A nanobody against the N-terminal domain of GspE

The starting design is a nanobody that lies against a largely helical patch of its target, the N-terminal domain of the bacterial type II secretion protein GspE. CDR1 and CDR2 cover one helix, CDR3 reaches toward the target's N-terminus, and framework phenylalanines add nonpolar contact. All structures and binding effects here are model predictions, and experiments might show otherwise.

Target: MVIRHREIRLGAKAVEKGLITAAQLGKAVSMQMKEDLLGEKRRLIGEILVEMGFMNQLQIEEVLQAQRNKKEVDLYDETPR

Starting design: QVQLQESGGGLVQPGGSLRLSCAASGRSFEALVASWFRQAPGKEREFVAVADLFDGDTFYADSVQGRFTVSRDDAKNTVYLQMNSLKPEDTAVYYCAILFIDRSANLELYWGQGTQVTVSS

Predicted starting complex, target first:
Amino acid sequence: MVIRHREIRLGAKAVEKGLITAAQLGKAVSMQMKEDLLGEKRRLIGEILVEMGFMNQLQIEEVLQAQRNKKEVDLYDETPR
Amino acid sequence: QVQLQESGGGLVQPGGSLRLSCAASGRSFEALVASWFRQAPGKEREFVAVADLFDGDTFYADSVQGRFTVSRDDAKNTVYLQMNSLKPEDTAVYYCAILFIDRSANLELYWGQGTQVTVSS
């Protein structure tokens, strides 16, 4: 099981923007890891945050837009090069 | 930054118990999620357990459910893995991994260096 840095960055950006708390992010991440642990279909962190009621789809799109507009150097690549 | 040090591994007979510790240093960070992994020789790293460090919800792989328990001592900044009814199949290097968030909302996943658990008669 691997934690993808890009997926976690959506949650981190949401905390930075005050849309969710650190506790809410931890809950969502632990659920995503539980799904991996139990061999279930792994949902994206944004999907889990929306299902838990911590964010709505408009807020998800706002965070995704902010991430797309900010080009970052690949600091840790979990995918093949 | 944060450093994780695992301890508590060793040699134990089948049916025995061990408690692994994962001590974190670097107290300006907030721990969100703690997890335990293991890797036997020649095998891929296997996910063992995860804990939400706010509500205390824990989840376990089927292979260890009912035998392993994750807990935390906030005063010592330490996460534990209690391993009971150990079997030879539990032989592996055990790693803790803890997801932290800093005051700037940066997320970082830290790994310990591992501790060996050997279950053998």

Numbering is sequential along each chain rather than by an antibody scheme. Mutations are always in the binder, and each mutant is built on and compared with the template, the best design so far.

Mutant 1. D52 in CDR2 rests against target K27, and L109 in CDR3 against target I3. Is D52N with L109D a predicted upgrade over the template? Result: No, it's a large downgrade. The model cannot place the binder reliably. Losing a negative charge beside a lysine may matter, as may losing a nonpolar contact.

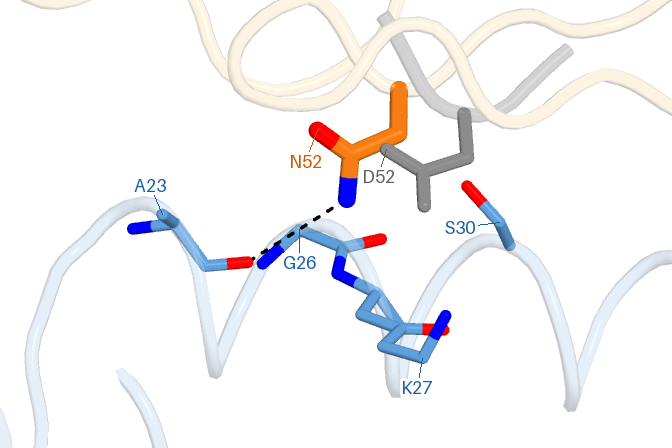
D52N near target A23, G26, K27 and S30, with the old side chain gray, the new one orange and target residues blue. Each close-up shows one of several predicted models, with close polar atoms joined by dashes; the text counts only contacts that most of the models share.

Mutant 2. L32 in CDR1 touches target A22 and L25, D52 meets target K27, and A105 in CDR3 touches target E16. What happens to binding with L32Y, D52S and A105V? Result: Predicted binding gets much weaker. No dependable pose emerges. The larger tyrosine and valine may crowd the helices, while serine removes the charge near K27.

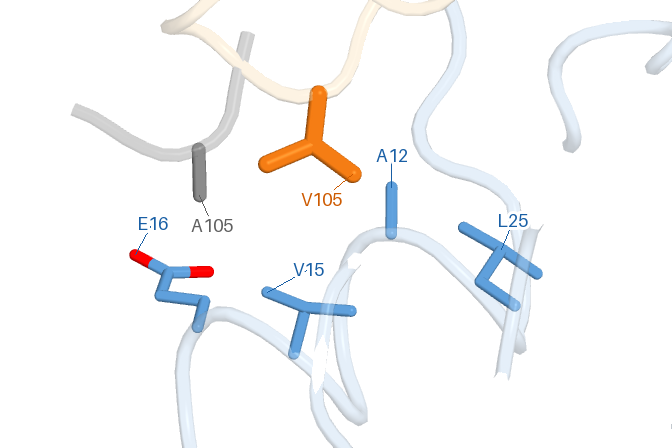
A105V near target A12, V15, E16 and L25.

Mutant 3. D52 and L109 contact target K27 and I3, while D102 in CDR3 has no steady partner. Would D52N, D102S and L109D help or hurt the interaction? Result: Hurt, the model predicts. N52 only grazes target A23, G26, K27 and S30, and D109 hydrogen-bonds to target H5. S102 stays out of contact, so the contacts do not explain why this loss is milder than in mutant 1.

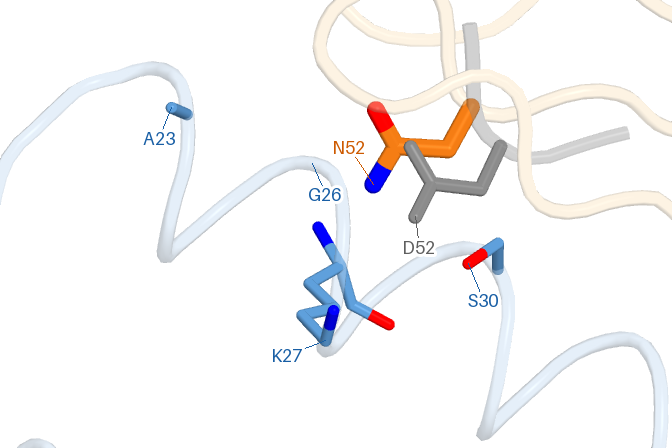
D52N near target A23, G26, K27 and S30.

Mutant 4. T58 in CDR2 and N106 in CDR3 have no steady target contact, and L109 leans on target I3. Is predicted binding lower or higher after T58A, N106K and L109D? Result: Higher, and this becomes the template. A58 and K106 remain out of contact, while D109 touches target M1 and hydrogen-bonds to H5. Binder F54 trades target A22 for Q24, K27 and the target's own F54, and binder F47 loses target M1 and M33. The hydrogen bond may contribute, though no mutation is isolated. Since L109D is tolerated here, D52N is the likelier liability in mutants 1 and 3.

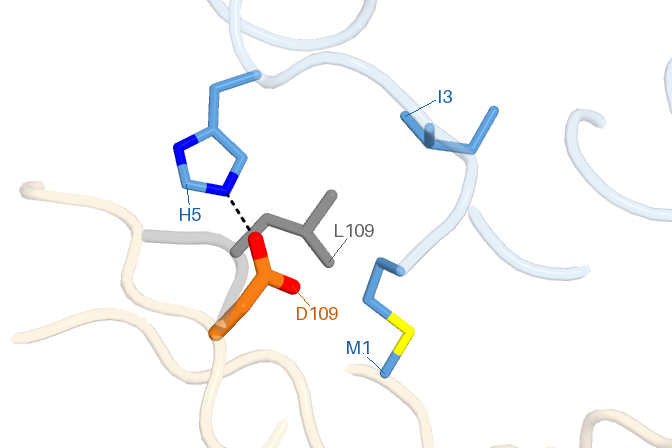
L109D near target M1, I3 and H5.

Mutant 5. In CDR3, L107 touches target H5, I8 and A12 and makes a backbone hydrogen bond to H5. E108 brushes H5, and D109 contacts M1 and H5. Is the set L107V, E108R and D109L a predicted upgrade? Result: No, it's a steep downgrade. V107 keeps only I8, and R108 and L109 find no steady partner, although binder F37 and L99 pick up target M1 and I3. Losing the hydrogen bonds to H5 and the acids near it may contribute.

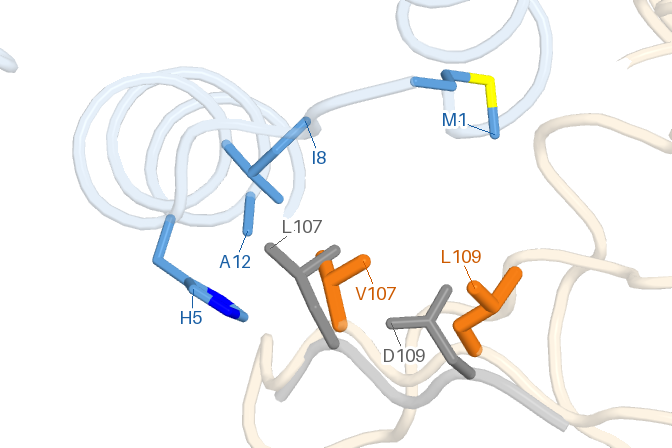
L107V and D109L near target M1, H5, I8 and A12.

Mutant 6. D52 now forms a salt bridge with target K27. In CDR3, L99 touches target M1, and I101 touches target A12 and V15. What happens to binding with D52G, L99F and I101F? Result: It is predicted to weaken sharply. The binder's placement becomes uncertain. Glycine cannot form the salt bridge, and the aromatic rings may not fit where aliphatic chains did.

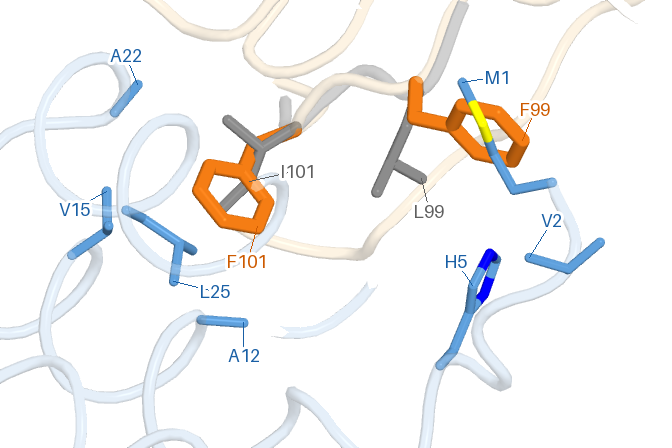
I101F and L99F, laid onto the template's pose, near target M1, V2, H5, A12, V15, A22 and L25.

Mutant 7. Binder F54 in CDR2 lies against target A23, Q24, K27 and F54, and L107 against target H5, I8 and A12. Would F54H and L107T help or hurt? Result: They are predicted to help, and this becomes the template. H54 keeps only A23, and T107 only I8. Binder L99 gains target I8 and V29, and F47 regains M33, while D52 loses its salt bridge. The smaller, more polar residues may let the nonpolar center settle better, but the contacts do not fully explain the gain. V107 also kept only I8, so that trimming alone probably does not explain mutant 5.

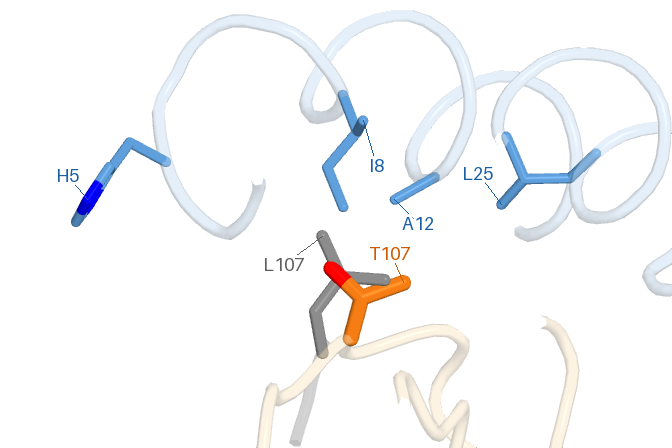
L107T near target H5, I8, A12 and L25.

Mutant 8. In CDR2, D57 forms a salt bridge with target K27, and F59 lies on target M31 and K34. Is predicted binding lower or higher after D57E and F59L? Result: Much lower. The model finds no convincing arrangement. Glutamate keeps the charge but changes its reach, and leucine lacks the flat ring that may suit the long methionine and lysine chains.

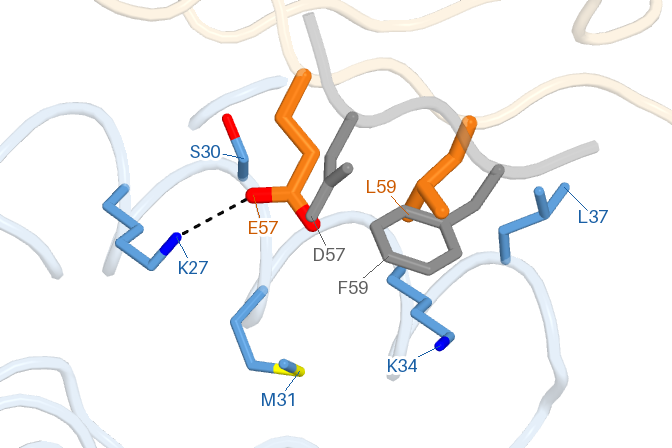
F59L and D57E near target K27, S30, M31, K34 and L37.

Mutant 9. In CDR1, L32 touches target A22, L25 and G26, and V33 touches target G26, V29 and S30. Is L32P with V33L a predicted upgrade? Result: No, it's a major downgrade. The pose is unreliable. Glycine 26 lets the binder approach the target helix closely, so a longer leucine may not fit, and proline may distort the loop.

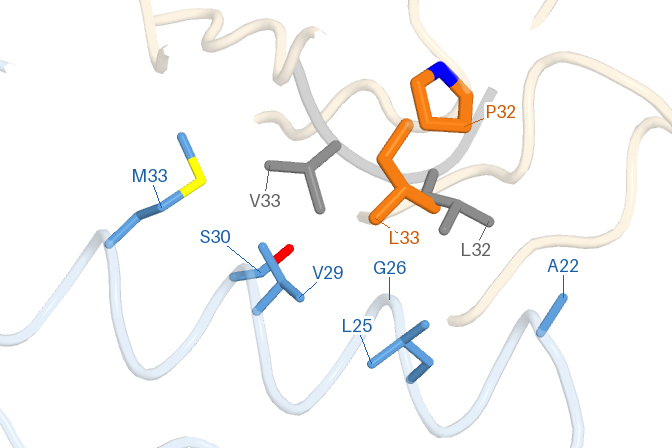
V33L and L32P near target A22, L25, G26, V29, S30 and M33.

Mutant 10. In CDR2, D52 touches target K27, H54 touches A23, and F59 touches M31 and K34. What happens to binding with D52G, H54Y and F59M? Result: Predicted binding falls a long way. No clear binding mode appears. Losing the acid, enlarging residue 54 and replacing a rigid ring with a flexible chain could each contribute.

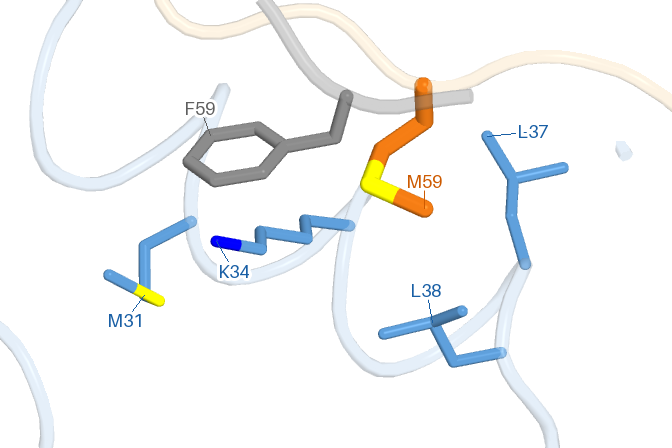
F59M near target M31, K34, L37 and L38.

Mutant 11. D57 pairs with target K27, F59 covers target M31 and K34, and I101 touches target V15. Would D57N, F59I and I101F help or hurt? Result: Hurt badly, by prediction. The model does not settle on a pose. Asparagine cannot make the salt bridge, and both nonpolar swaps change shape at sites that may need a close fit.

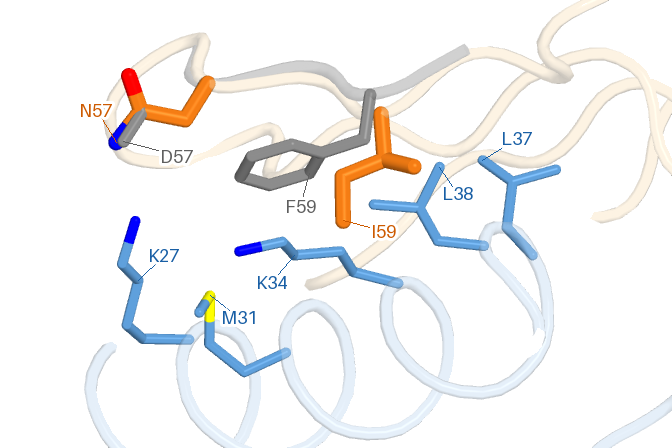
F59I and D57N, laid onto the template's pose, near target K27, M31, K34, L37 and L38.

Mutant 12. F59 rests on target M31 and K34, and T107 on target I8. Is predicted binding lower or higher after F59Q and T107F? Result: Far lower. The docking is uncertain. Glutamine offers less nonpolar surface, and phenylalanine may be too bulky beside I8.

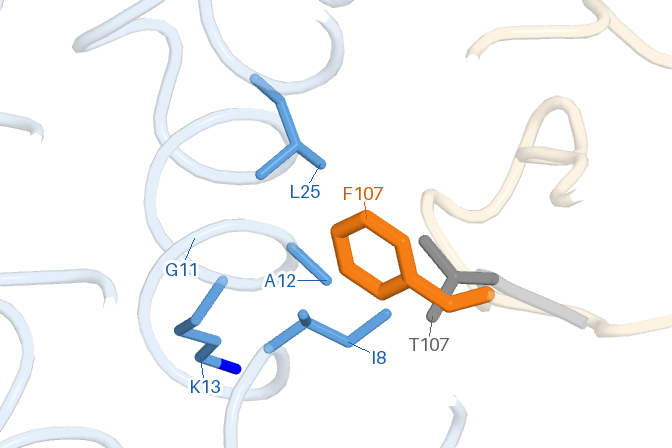
T107F, laid onto the template's pose, near target I8, G11, A12, K13 and L25.

Mutant 13. I101 and A105 both touch target V15, and A105 also meets E16. Is I101R with A105S a predicted upgrade? Result: No, it's a large downgrade. No trustworthy complex emerges. A charge and a hydroxyl probably make poor partners for the nonpolar valine, even with a glutamate nearby.

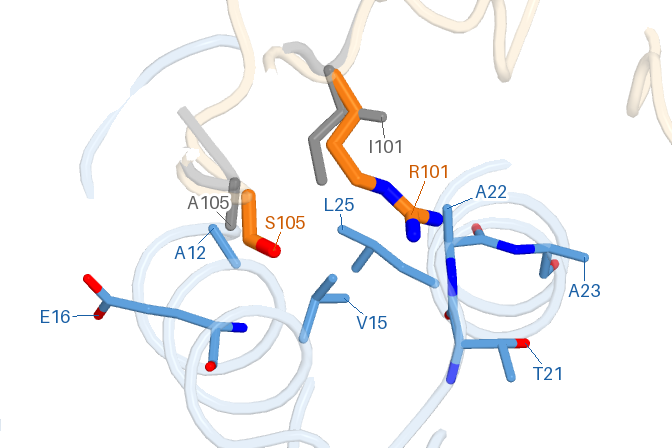
A105S and I101R, laid onto the template's pose, near target A12, V15, E16, T21, A22, A23 and L25.

Mutant 14. V33 sits on target G26, V29 and S30, D52 touches K27, and D109 now only skims I3. What happens to binding with V33T, D52N and D109L? Result: It gets much weaker in the prediction. The binder has no well-defined position. Threonine keeps valine's shape but may bury a hydroxyl, and two negative charges disappear.

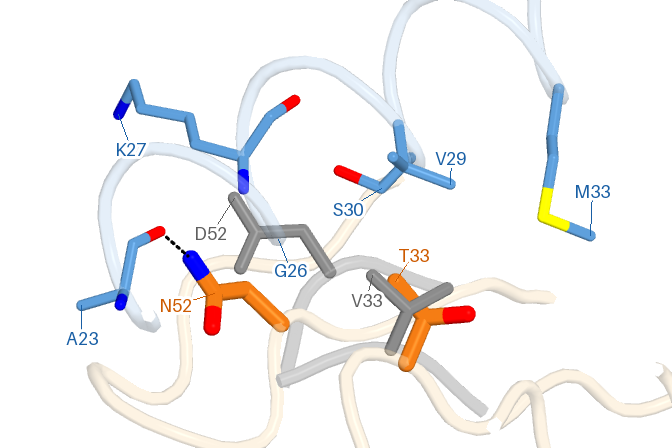
V33T and D52N near target A23, G26, K27, V29, S30 and M33.

Mutant 15. F59 contacts target M31 and K34, and I101 contacts target V15. Would F59M and I101V help or hurt? Result: They are expected to hurt considerably. The pose is again in doubt. Both residues stay nonpolar, which suggests that shape matters at one or both sites.

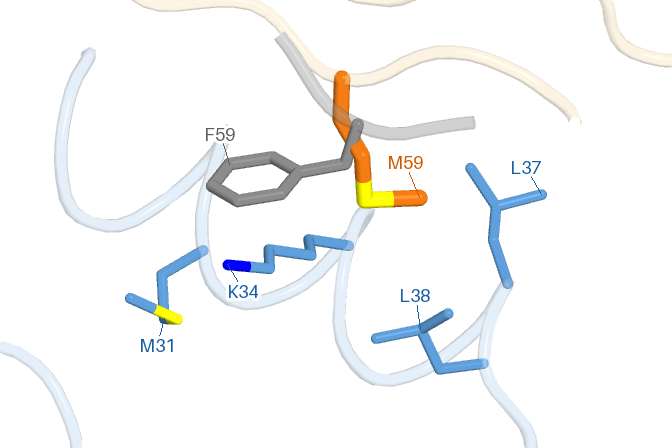
F59M near target M31, K34, L37 and L38.

Mutant 16. L32 and V33 flank target G26, and T107 touches target I8. Is predicted binding lower or higher after L32W, V33Y and T107M? Result: Much lower. The model cannot dock the mutant with any certainty. Every side chain grows, and the aromatics in particular may push CDR1 off the helix.

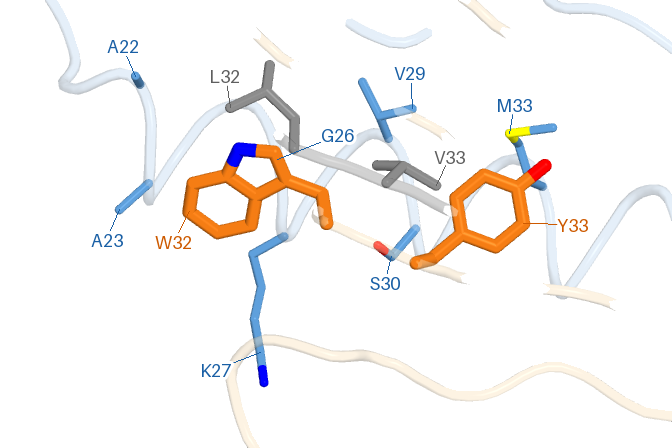
V33Y and L32W near target A22, A23, G26, K27, V29, S30 and M33.

Mutant 17. E30 in CDR1 grazes target A22, H54 touches target A23, and I101 touches target V15. Is the set E30D, H54F and I101L a predicted upgrade? Result: No, it's a substantial downgrade. D30 has no steady contact, binder F54 regains target Q24, K27 and F54, and L101 adds target A12. D52 recovers its salt bridge, but binder F47, F59 and L99 lose target M33, M31 and I8 respectively. This partly reverses the shifts in mutant 7, suggesting that those nonpolar contacts matter more than the ones regained.

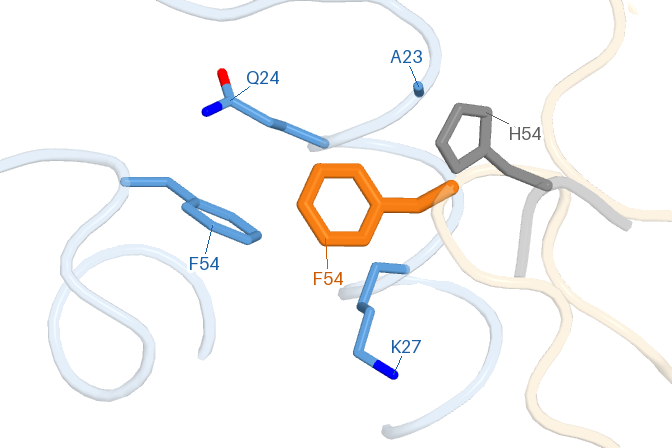
H54F near target A23, Q24, K27 and F54.

The best design overall is mutant 7, which carries F54H, T58A, N106K, L107T and L109D. It is predicted to bind far better than the starting design, and the model is confident of its interface.

Final design: QVQLQESGGGLVQPGGSLRLSCAASGRSFEALVASWFRQAPGKEREFVAVADLHDGDAFYADSVQGRFTVSRDDAKNTVYLQMNSLKPEDTAVYYCAILFIDRSAKTEDYWGQGTQVTVSS

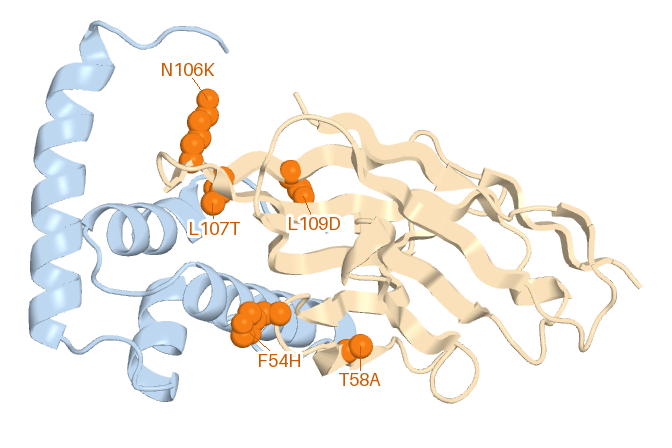
The final complex, with the target pale blue, the binder pale orange and side chains that differ from the start as orange spheres.

What does this target want from a binder? The predictions favor a close nonpolar fit along its helices. Binder L32 and V33 sit around target G26, F47 and V50 on M33, and F59 on M31 and K34. Binder L99 meets target I8 and V29, I101 and A105 meet V15, and F37 touches M1. Target K27 favors acidic neighbors, with binder D55 and D57 forming salt bridges and D52 alongside. The better designs carry aspartate at binder position 109, and the best adds histidine at 54 and threonine at 107.

The predictions argue against removing the acids near target K27, replacing the ring of binder F59, reshaping I101, or adding bulk at binder positions 32, 33 and 107. Every mutant changes several residues, so these preferences are inferences from combinations.